A tyrosine on an acid-rich helix marks this site on IscR, a bacterial transcriptional regulator. The binder is an antibody Fv.

Target sequence: MISTKGRYALRVMLDLAEHGNEGYIPLKDIAKRQNISDKYLESILKSLVKQKMLKGLRGKGGGYQLTRTPAEYSVGEILEVAEGSLAPVACLMKDADACPRAGQCRTLPMWKKFDSMVHDFFYGITLEDILENPEFIPEE

Starting design: VH: EVTLKESGPALVKPTQTLTLTCTFSGFSVTQSVFRAGWIRQPPGKALEWLANITRNDKKHYNPSLKNRLTISKDTSKNQVVLTMTNMDPVDTATYYCARGLGSFLDVWGQGTMVTVSS VL: DIQMTQSPSSLSASVGDRVTITCLASEDIGSLLAWYQQKPGKAPKLLIYAKNFLQSGVPSRFSGSGSGTDYTLTISSLQPEDFATYYCQQGRGNIMTFGGGTKVEIK

Co-folded model of the target and the binder:
């Protein structure tokens, strides 16, 4: 589900989309603008770089940069990198293949539908959508 | 339920301009994440993307056709409109409109066949 | 302009067979890949988006995989209703490119 890590990953990606036009952005600049501790931010950035959502450059003049245009990042992708899963609740469906009652669960179709609705929602929104509309409120 | 329906002429003469309209039902073209596109398919051939448009009127066109294409919205009629100039027999195809889901197309119209001939 | 090379162009298989269709992108497209099914006389239908996520209502026998430039659609146990043409599509660069299609015929 969505935690502080997911929310902060989105803020980091938006920050880089908004300020990254002129090259690599140092960790300290992101941390200052977003009010995130250097240590916690480093953990988030490491995950994003590992999944090729960002690229990093070490040394003086280094920092972090997007690997794509803002229109090419969905909120869904960013949240899944940060959280590991977009399951809307502690979803029994992730563990359902190990559950002996998965095929007989009366609520399983409901959870699958909800999971699809959550994925459609987040994958239907891009960083560009958020950046271009500061009053952006997605409809259901 | 969201549905899309294409409308326009079935026959167009070479050099004429084609205008196609996509009417949305069950979904407003003014919604904050609205995206739509046009795709064509010549008989027996692969799908070819033509253009897309967002709520904020951002437009992207197939680079090989961009000088011939214009996409727009008519919010009062809940429609997306495609105009294609200088039609040629090679443009004979079924034309589809589709709703965008990020970089993908989640709901398609039934398509409308457009024949370009003398 | 990113090209999508889809293979095979056609295949014939029996009910119950495992079917694999591949798409190769000319550049790294990450997760910006979808698969569509088109039955004769019908509009395409989205099966899989973001390379491996099943669209609502799509049977679980369909799955997607891949990364970078290489992507695969798998049908684990082919059913009679899976007779169709399948297309991959990439969405990087604010444009969309479709593969050439794979026609699946059921014996």
């Amino acid at each position: 589900m969505i935690s502080t890590k997911g929310r902060y990953a989105l803020r980091v990606m938006l920050d880089l989309a908004e300020h990254g036009n002129e090259g690599y952005i140092p960790l300290k600049d992101i941390a200052k603008r977003q009010n995130i501790s250097d240590k916690y931010l480093e953990s988030i950035l490491k995950s994003l770089v590992k999944q090729k959502m960002l690229k990093g450059l070490r040394g003086k003049g280094g920092g972090y940069q997007l690997t794509r245009t803002p229109a090419e990042y969905s909120v869904g992708e960013i949240l899944e990198v940060a959280e590991g899963s977009l399951a809307p609740v502690a979803c029994l469906m992730k563990d359902a293949d190990a559950c002996p009652r998965a095929g007989q669960c009366r609520t399983l179709p409901m959870w699958k539908k909800f999971d699809s609705m959550v994925h459609d929602f987040f994958y239907g929104i891009t960083l560009e959508d958020i950046l271009e509309n500061p009053e952006f409120i997605p409809e259901e | 339920e969201v549905t899309l329906k294409e409308s326009g002429p079935a026959l167009v003469k070479p050099t004429q301009t084609l205008t196609l309209t996509c009417t949305f039902s069950g979904f407003s073209v003014t919604q904050s994440v609205f995206r739509a596109g046009w795709i064509r398919q010549p008989p027996g051939k692969a799908l070819e993307w033509l253009a897309n448009i967002t709520r904020n009127d951002k437009k992207h066109y197939n680079p090989s056709l961009k000088n011939r294409l214009t996409i727009s919205k008519d919010t009062s009629k809940n429609q997306v409109v495609l105009t294609m100039t200088n039609m040629d027999p090679v443009d004979t195809a079924t034309y589809y409109c589709a709703r965008g889901l990020g970089s993908f197309l989640d709901v398609w119209g039934q398509g409308t066949m457009v024949t370009v001939s003398s | 302009d990113i090209q999508m090379t889809q293979s095979p162009s056609s295949l014939s298989a029996s009910v119950g067979d495992r079917v694999t269709i591949t798409c190769l992108a000319s550049e790294d497209i990450g997760s910006l890949l979808a698969w569509y099914q088109q039955k004769p006389g019908k509009a395409p239908k989205l099966l899989i988006y973001a390379k491996n996520f099943l669209q609502s209502g799509v049977p679980s026998r369909f799955s997607g995989s891949g990364s970078g430039t290489d992507y695969t659609l798998t049908i684990s146990s082919l059913q009679p209703e899976d007779f169709a043409t399948y297309y991959c599509q990439q969405g990087r660069g604010n444009i969309m490119t479709f593969g050439g299609g794979t026609k699946v015929e059921i014996k």

All structures and binding effects described here are computed, and none has been tested by experiment. Numbering is sequential along each chain. Binder residues carry the prefix VH or VL, and all others belong to the target.

In the starting model, VL Tyr49 and VL Ala50 rest against that tyrosine, Tyr123, while VL Phe53 covers Ser116 and His119. VH Arg35 pairs with Asp129, VH Lys58 pairs with Glu128 and Glu132, and CDR-H1 lies against Phe136. Each mutant is made from and compared with the parent, meaning the best design so far.

Relative to the parent, VL L32Y is predicted to bind far worse. The CDR-L1 leucine only grazes Glu72 and Glu77, yet with tyrosine there the Fv cannot be placed reliably on the target. The space beside these glutamates may be too tight for an aromatic ring. Leucine stays.

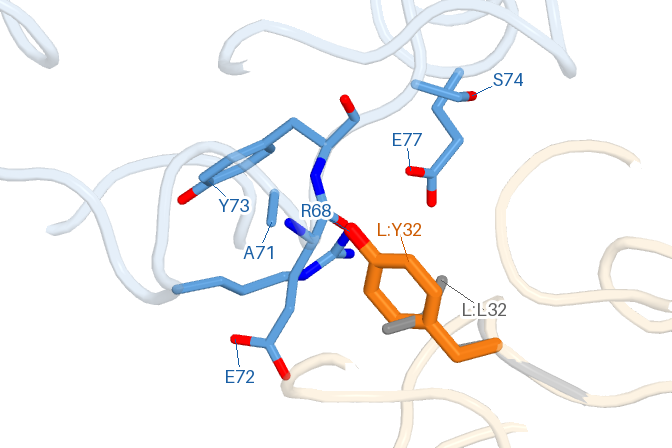
VL L32Y is laid onto the parent's pose near Glu72 and Glu77, with the old side chain in gray, the new one in orange and target residues in blue. Each close-up shows one of several predicted models, with close polar atoms joined by dashes; the discussion ignores those that don't recur across predictions.

Once VL L33E/G93D is made, the modeled interaction is about as strong as the parent's. VL position 33, in CDR-L1, has no lasting target contact with either side chain. In CDR-L3, the aspartate keeps the glycine's backbone hydrogen bond to Glu72 but brings a negative charge close to that glutamate. Neither edit is carried forward.

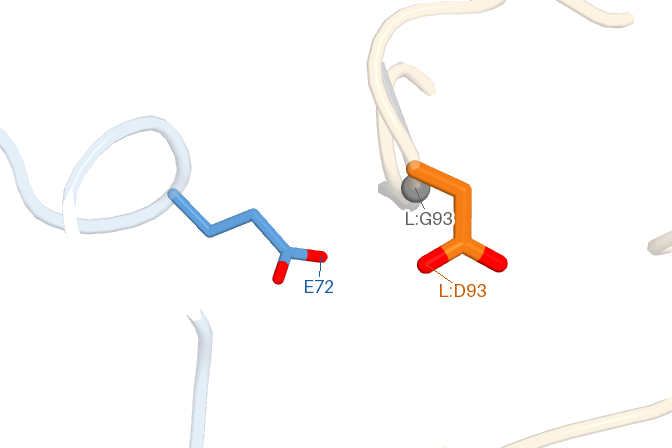
VL G93D is shown with Glu72.

The predicted affinity of the VL N94L mutant increases. The CDR-L3 asparagine only brushes Thr69 and Ala71, whereas leucine settles against Ala71 and Glu72. Nonpolar contact with the alanine methyl and the glutamate's carbon chain plausibly outweighs the loss of a hydrogen bond from VL Ser31 to Glu77. This mutant becomes the parent.

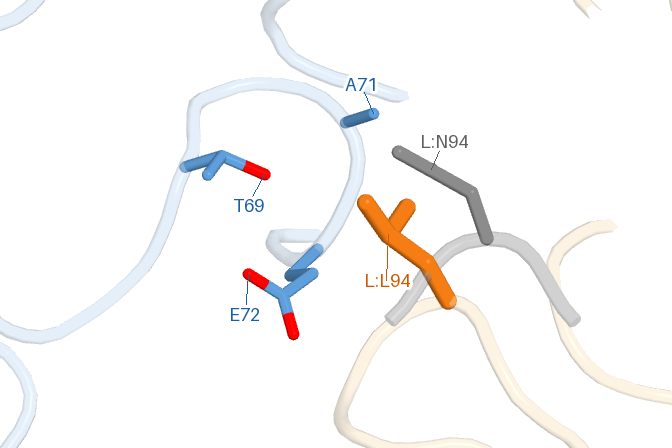
VL N94L is shown with Thr69, Ala71 and Glu72.

In the presence of VL A50V, computed binding appears greatly diminished. The CDR-L2 alanine sits directly against Tyr123, and the valine mutant yields no dependable model of the complex. A branched side chain probably does not fit where a single methyl meets the ring. Alanine is retained.

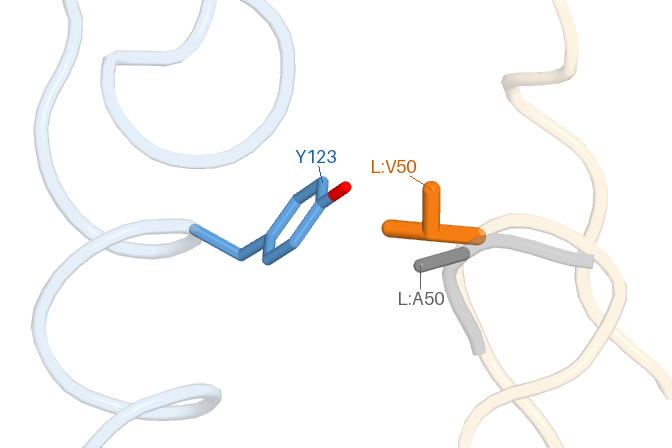
VL A50V is laid onto the parent's pose beside Tyr123.

Compared with the parent, VL L32H/R92L is far worse in predicted binding. In the parent, VL Leu32 now leans on Glu77, and VL Arg92 of CDR-L3 lies near the similarly charged Arg68. Removing that arginine might relieve repulsion, but the double mutant has no well-defined binding mode. The loss cannot be assigned to either edit, and both are dropped.

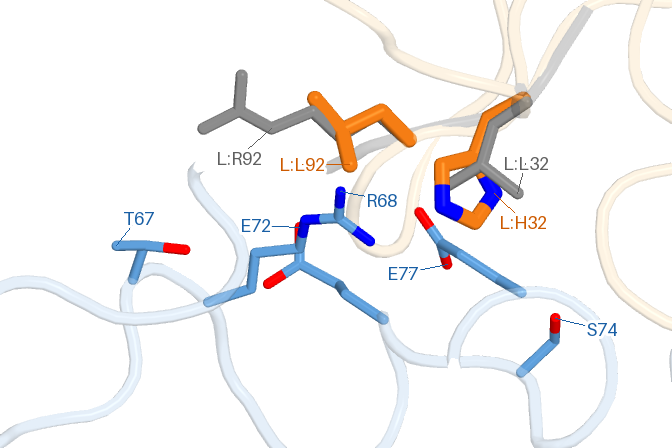
VL L32H/R92L is laid onto the parent's pose near Arg68, Glu72 and Glu77.

Once VH R35N/VL F53I is made, the predicted interaction is severely undermined. In the parent, VH Arg35 of CDR-H1 forms a salt bridge with Asp129 and hydrogen bonds to Thr126 and the Gly124 backbone. VL Phe53 of CDR-L2 spans Asp115, Ser116 and His119. With both replaced, the placement of the Fv becomes uncertain, and this mutant alone cannot show which edit is responsible. The parent stands.

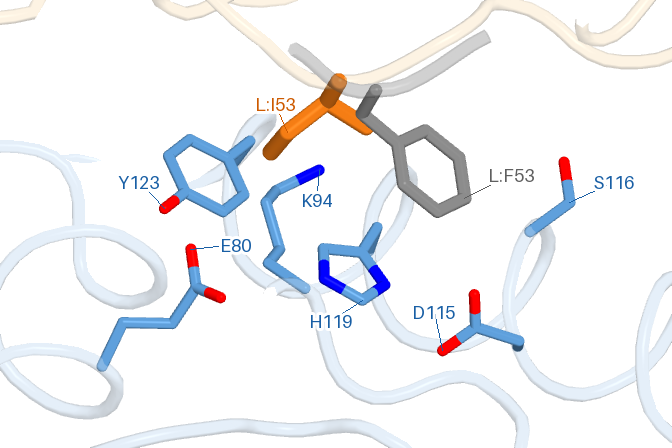
VL F53I is shown with Asp115, Ser116, His119 and Tyr123.

The computed affinity of the VL G93A mutant decreases sharply. The glycine's backbone hydrogen bonds to Glu72, and the alanine mutant gives no trustworthy complex. The contacts do not explain this, since the larger aspartate keeps that bond in an earlier background. The edit is discarded.

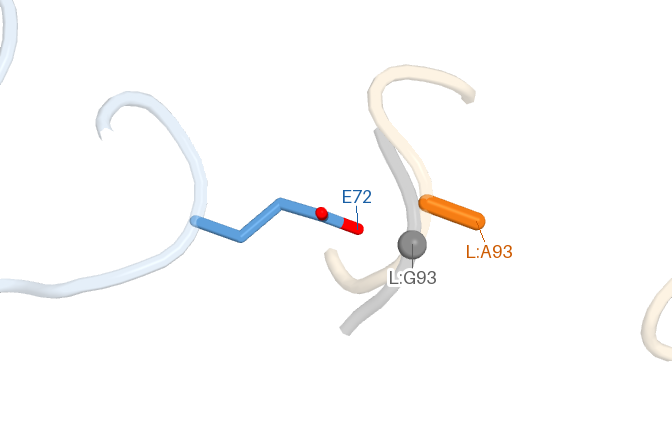
VL G93A is shown with Glu72.

In the presence of VL S31F/F53I, modeled binding appears essentially unaffected. In CDR-L1, phenylalanine lies against Glu77, which the serine scarcely reaches. The isoleucine keeps His119 and trades Asp115 and Ser116 for Tyr123. Elsewhere, VL Leu94 loses its contact with Glu72, and VL Arg92 no longer sits close to Arg68. Gains and losses may cancel, and neither edit is kept.

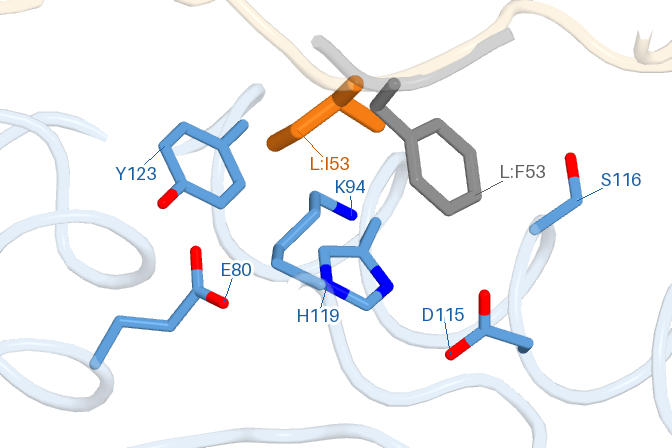
VL F53I is shown near Asp115, Ser116, His119 and Tyr123.

Against the parent, VL L32R is predicted to bind far worse. Arginine might seem a natural partner for Glu77, which the leucine touches, but no convincing complex emerges. Taken with the tyrosine and histidine mutants, this suggests that a moderate aliphatic shape matters more here than complementary charge. Leucine again stays.

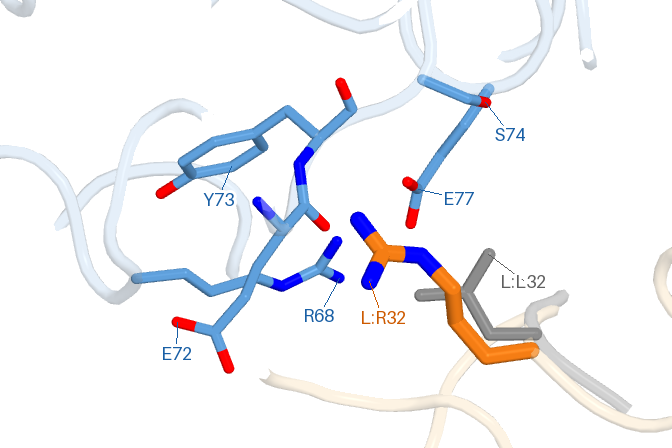
VL L32R is laid onto the parent's pose near Arg68, Glu72 and Glu77.

Once VH R35N is made on its own, the computed interaction is greatly weakened. Asparagine is neutral and probably too short to replace the arginine's bonds to Gly124, Thr126 and Asp129, and the Fv finds no settled position. This edit would suffice to explain the result of the earlier pairing with VL F53I. Arginine is retained.

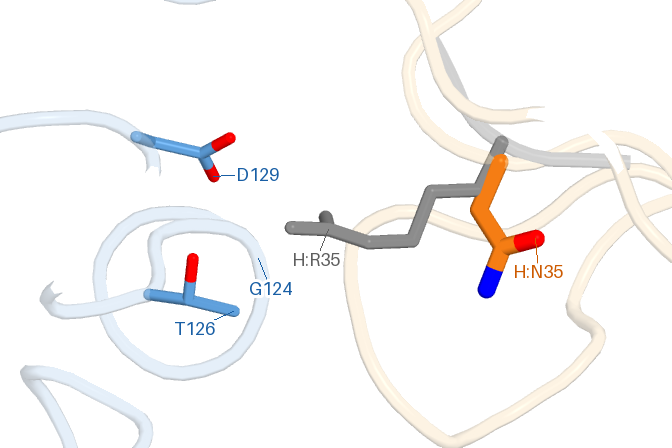
VH R35N is shown with Gly124, Thr126 and Asp129.

The expected affinity of the VL N52D mutant increases. The CDR-L2 asparagine lies against Lys94, in a target loop, and makes a backbone hydrogen bond to it. Aspartate keeps the contact and exchanges that bond for a salt bridge. Adding an opposite charge with almost no change in shape likely accounts for the gain. This mutant becomes the parent.

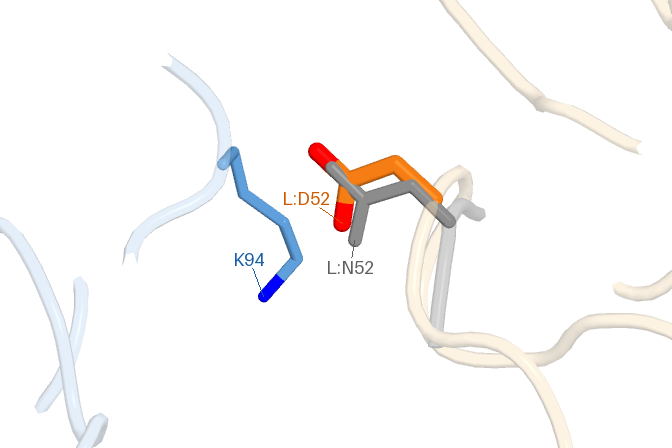
VL N52D is shown with Lys94.

In the presence of VL F53A, predicted binding appears much diminished. The ring covers Asp115, Ser116 and His119, whereas alanine makes only glancing contact with His119. Uncovering this stretch of helix seems to cost far more than is recovered by the accompanying separation of VL Arg92 from Arg68. Phenylalanine stays.

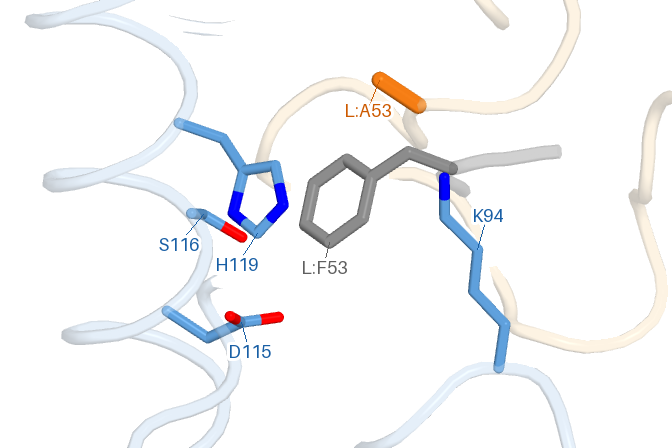
VL F53A is shown with Lys94, Asp115, Ser116 and His119.

Relative to the parent, VL Q55R/G93T is predicted to bind better. The CDR-L2 glutamine hardly reaches Asp120, while the longer, positive arginine forms a salt bridge with it. The threonine, like the glycine in this parent, only skims Glu72. VL Leu94 gains a backbone hydrogen bond to Glu72, and VL Asp52 loses its salt bridge to Lys94. The new ion pair is a plausible contributor, but neither edit is tested alone. Both are carried forward.

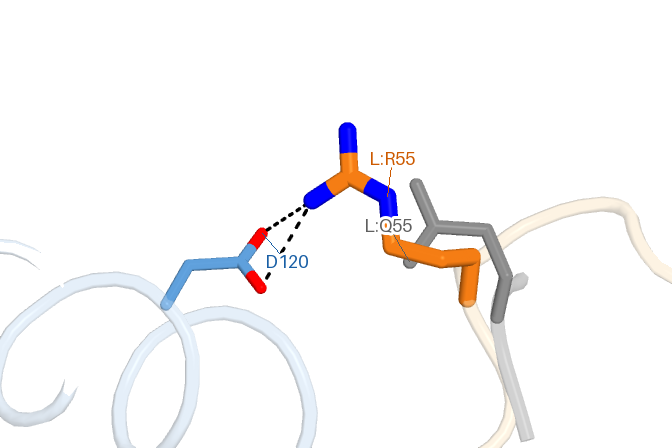
VL Q55R is shown with Asp120.

Once VL F53I is made by itself, the modeled interaction is preserved at about the parent's level. Isoleucine again contacts His119 and Tyr123, giving up Asp115 and Ser116. Across the interface, VH Ser32 leaves Phe136 and gains hydrogen bonds to Asn133 and Glu135. Given the alanine result, VL position 53 seems to need hydrophobic bulk but not necessarily a ring. The parent is unchanged.

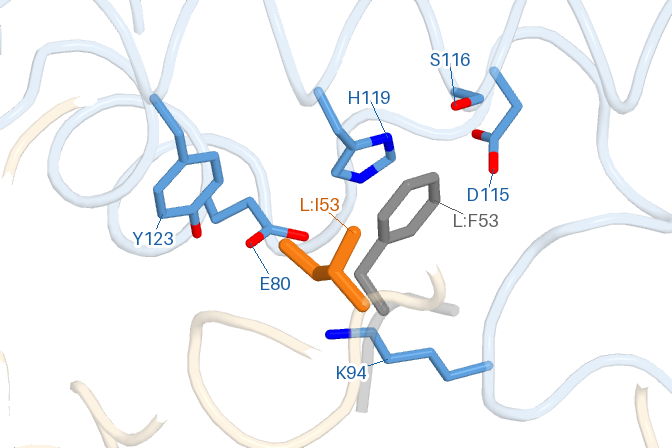
VL F53I is shown beside Asp115, Ser116, His119 and Tyr123.

The predicted affinity of the VH S32F/VL Y49G mutant decreases steeply. In CDR-H1, phenylalanine touches Asn133 and Phe136 but forfeits the serine's hydrogen bonds to Glu139 and the Ile137 backbone. The framework tyrosine lies against His119 and Tyr123 and hydrogen bonds to the Asp120 side chain and the backbones of His119 and Asp120; glycine keeps none of this. VH Val33 also loses Phe136, although VL Asp52 regains its salt bridge to Lys94. Either edit could be costly, and neither is kept.

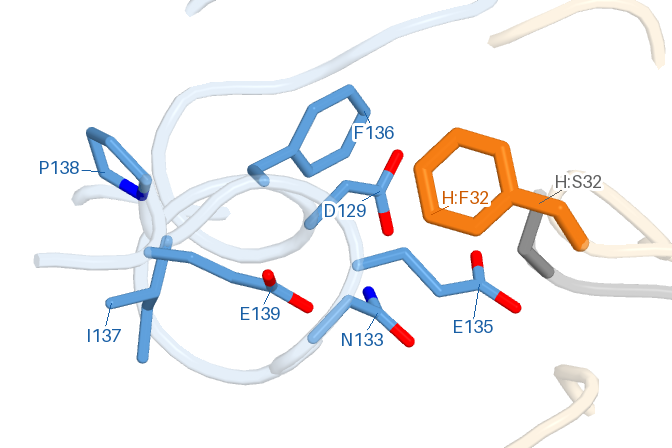
VH S32F is shown with Asn133, Phe136, Ile137 and Glu139.

The best design of the series carries VL N52D/Q55R/G93T/N94L. It is predicted to bind far better than the starting design, and its interface is modeled with confidence.

Final design: VH: EVTLKESGPALVKPTQTLTLTCTFSGFSVTQSVFRAGWIRQPPGKALEWLANITRNDKKHYNPSLKNRLTISKDTSKNQVVLTMTNMDPVDTATYYCARGLGSFLDVWGQGTMVTVSS VL: DIQMTQSPSSLSASVGDRVTITCLASEDIGSLLAWYQQKPGKAPKLLIYAKDFLRSGVPSRFSGSGSGTDYTLTISSLQPEDFATYYCQQGRTLIMTFGGGTKVEIK

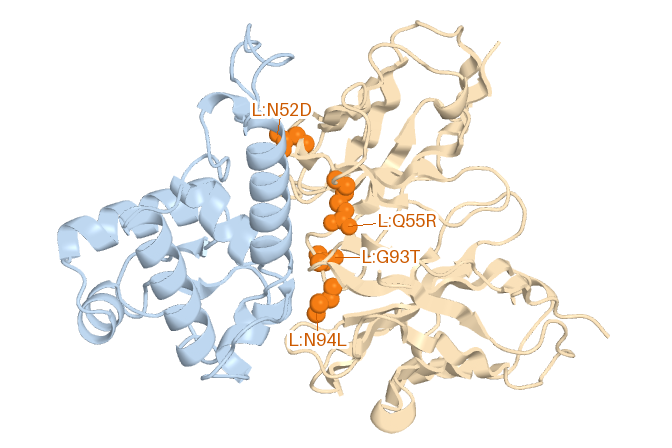
The final complex is shown with the target in pale blue, the binder in pale orange and the side chains that differ from the start as orange spheres.

The predictions favor a binder that closely covers the helix from Asp115 to Tyr123, with tyrosine at VL 49, a small alanine at VL 50 and a bulky hydrophobe, phenylalanine or isoleucine, at VL 53. Leucines suit VL 32, against Glu77, and VL 94, against Ala71 and Glu72. VH Ser32 and VH Val33 hold the loop around Phe136.

Around these contacts, the favored design meets the target's acids with positive side chains: VH Arg35 at Asp129, VH Lys58 at Glu128 and Glu132, and VL Arg55 at Asp120. Aspartate is preferred at VL 52, beside Lys94, although its salt bridge comes and goes. The models argue against enlarging VL Ala50, putting a ring or an arginine at VL 32, trimming VL 53 to a methyl, or replacing VH Arg35 with a short neutral residue.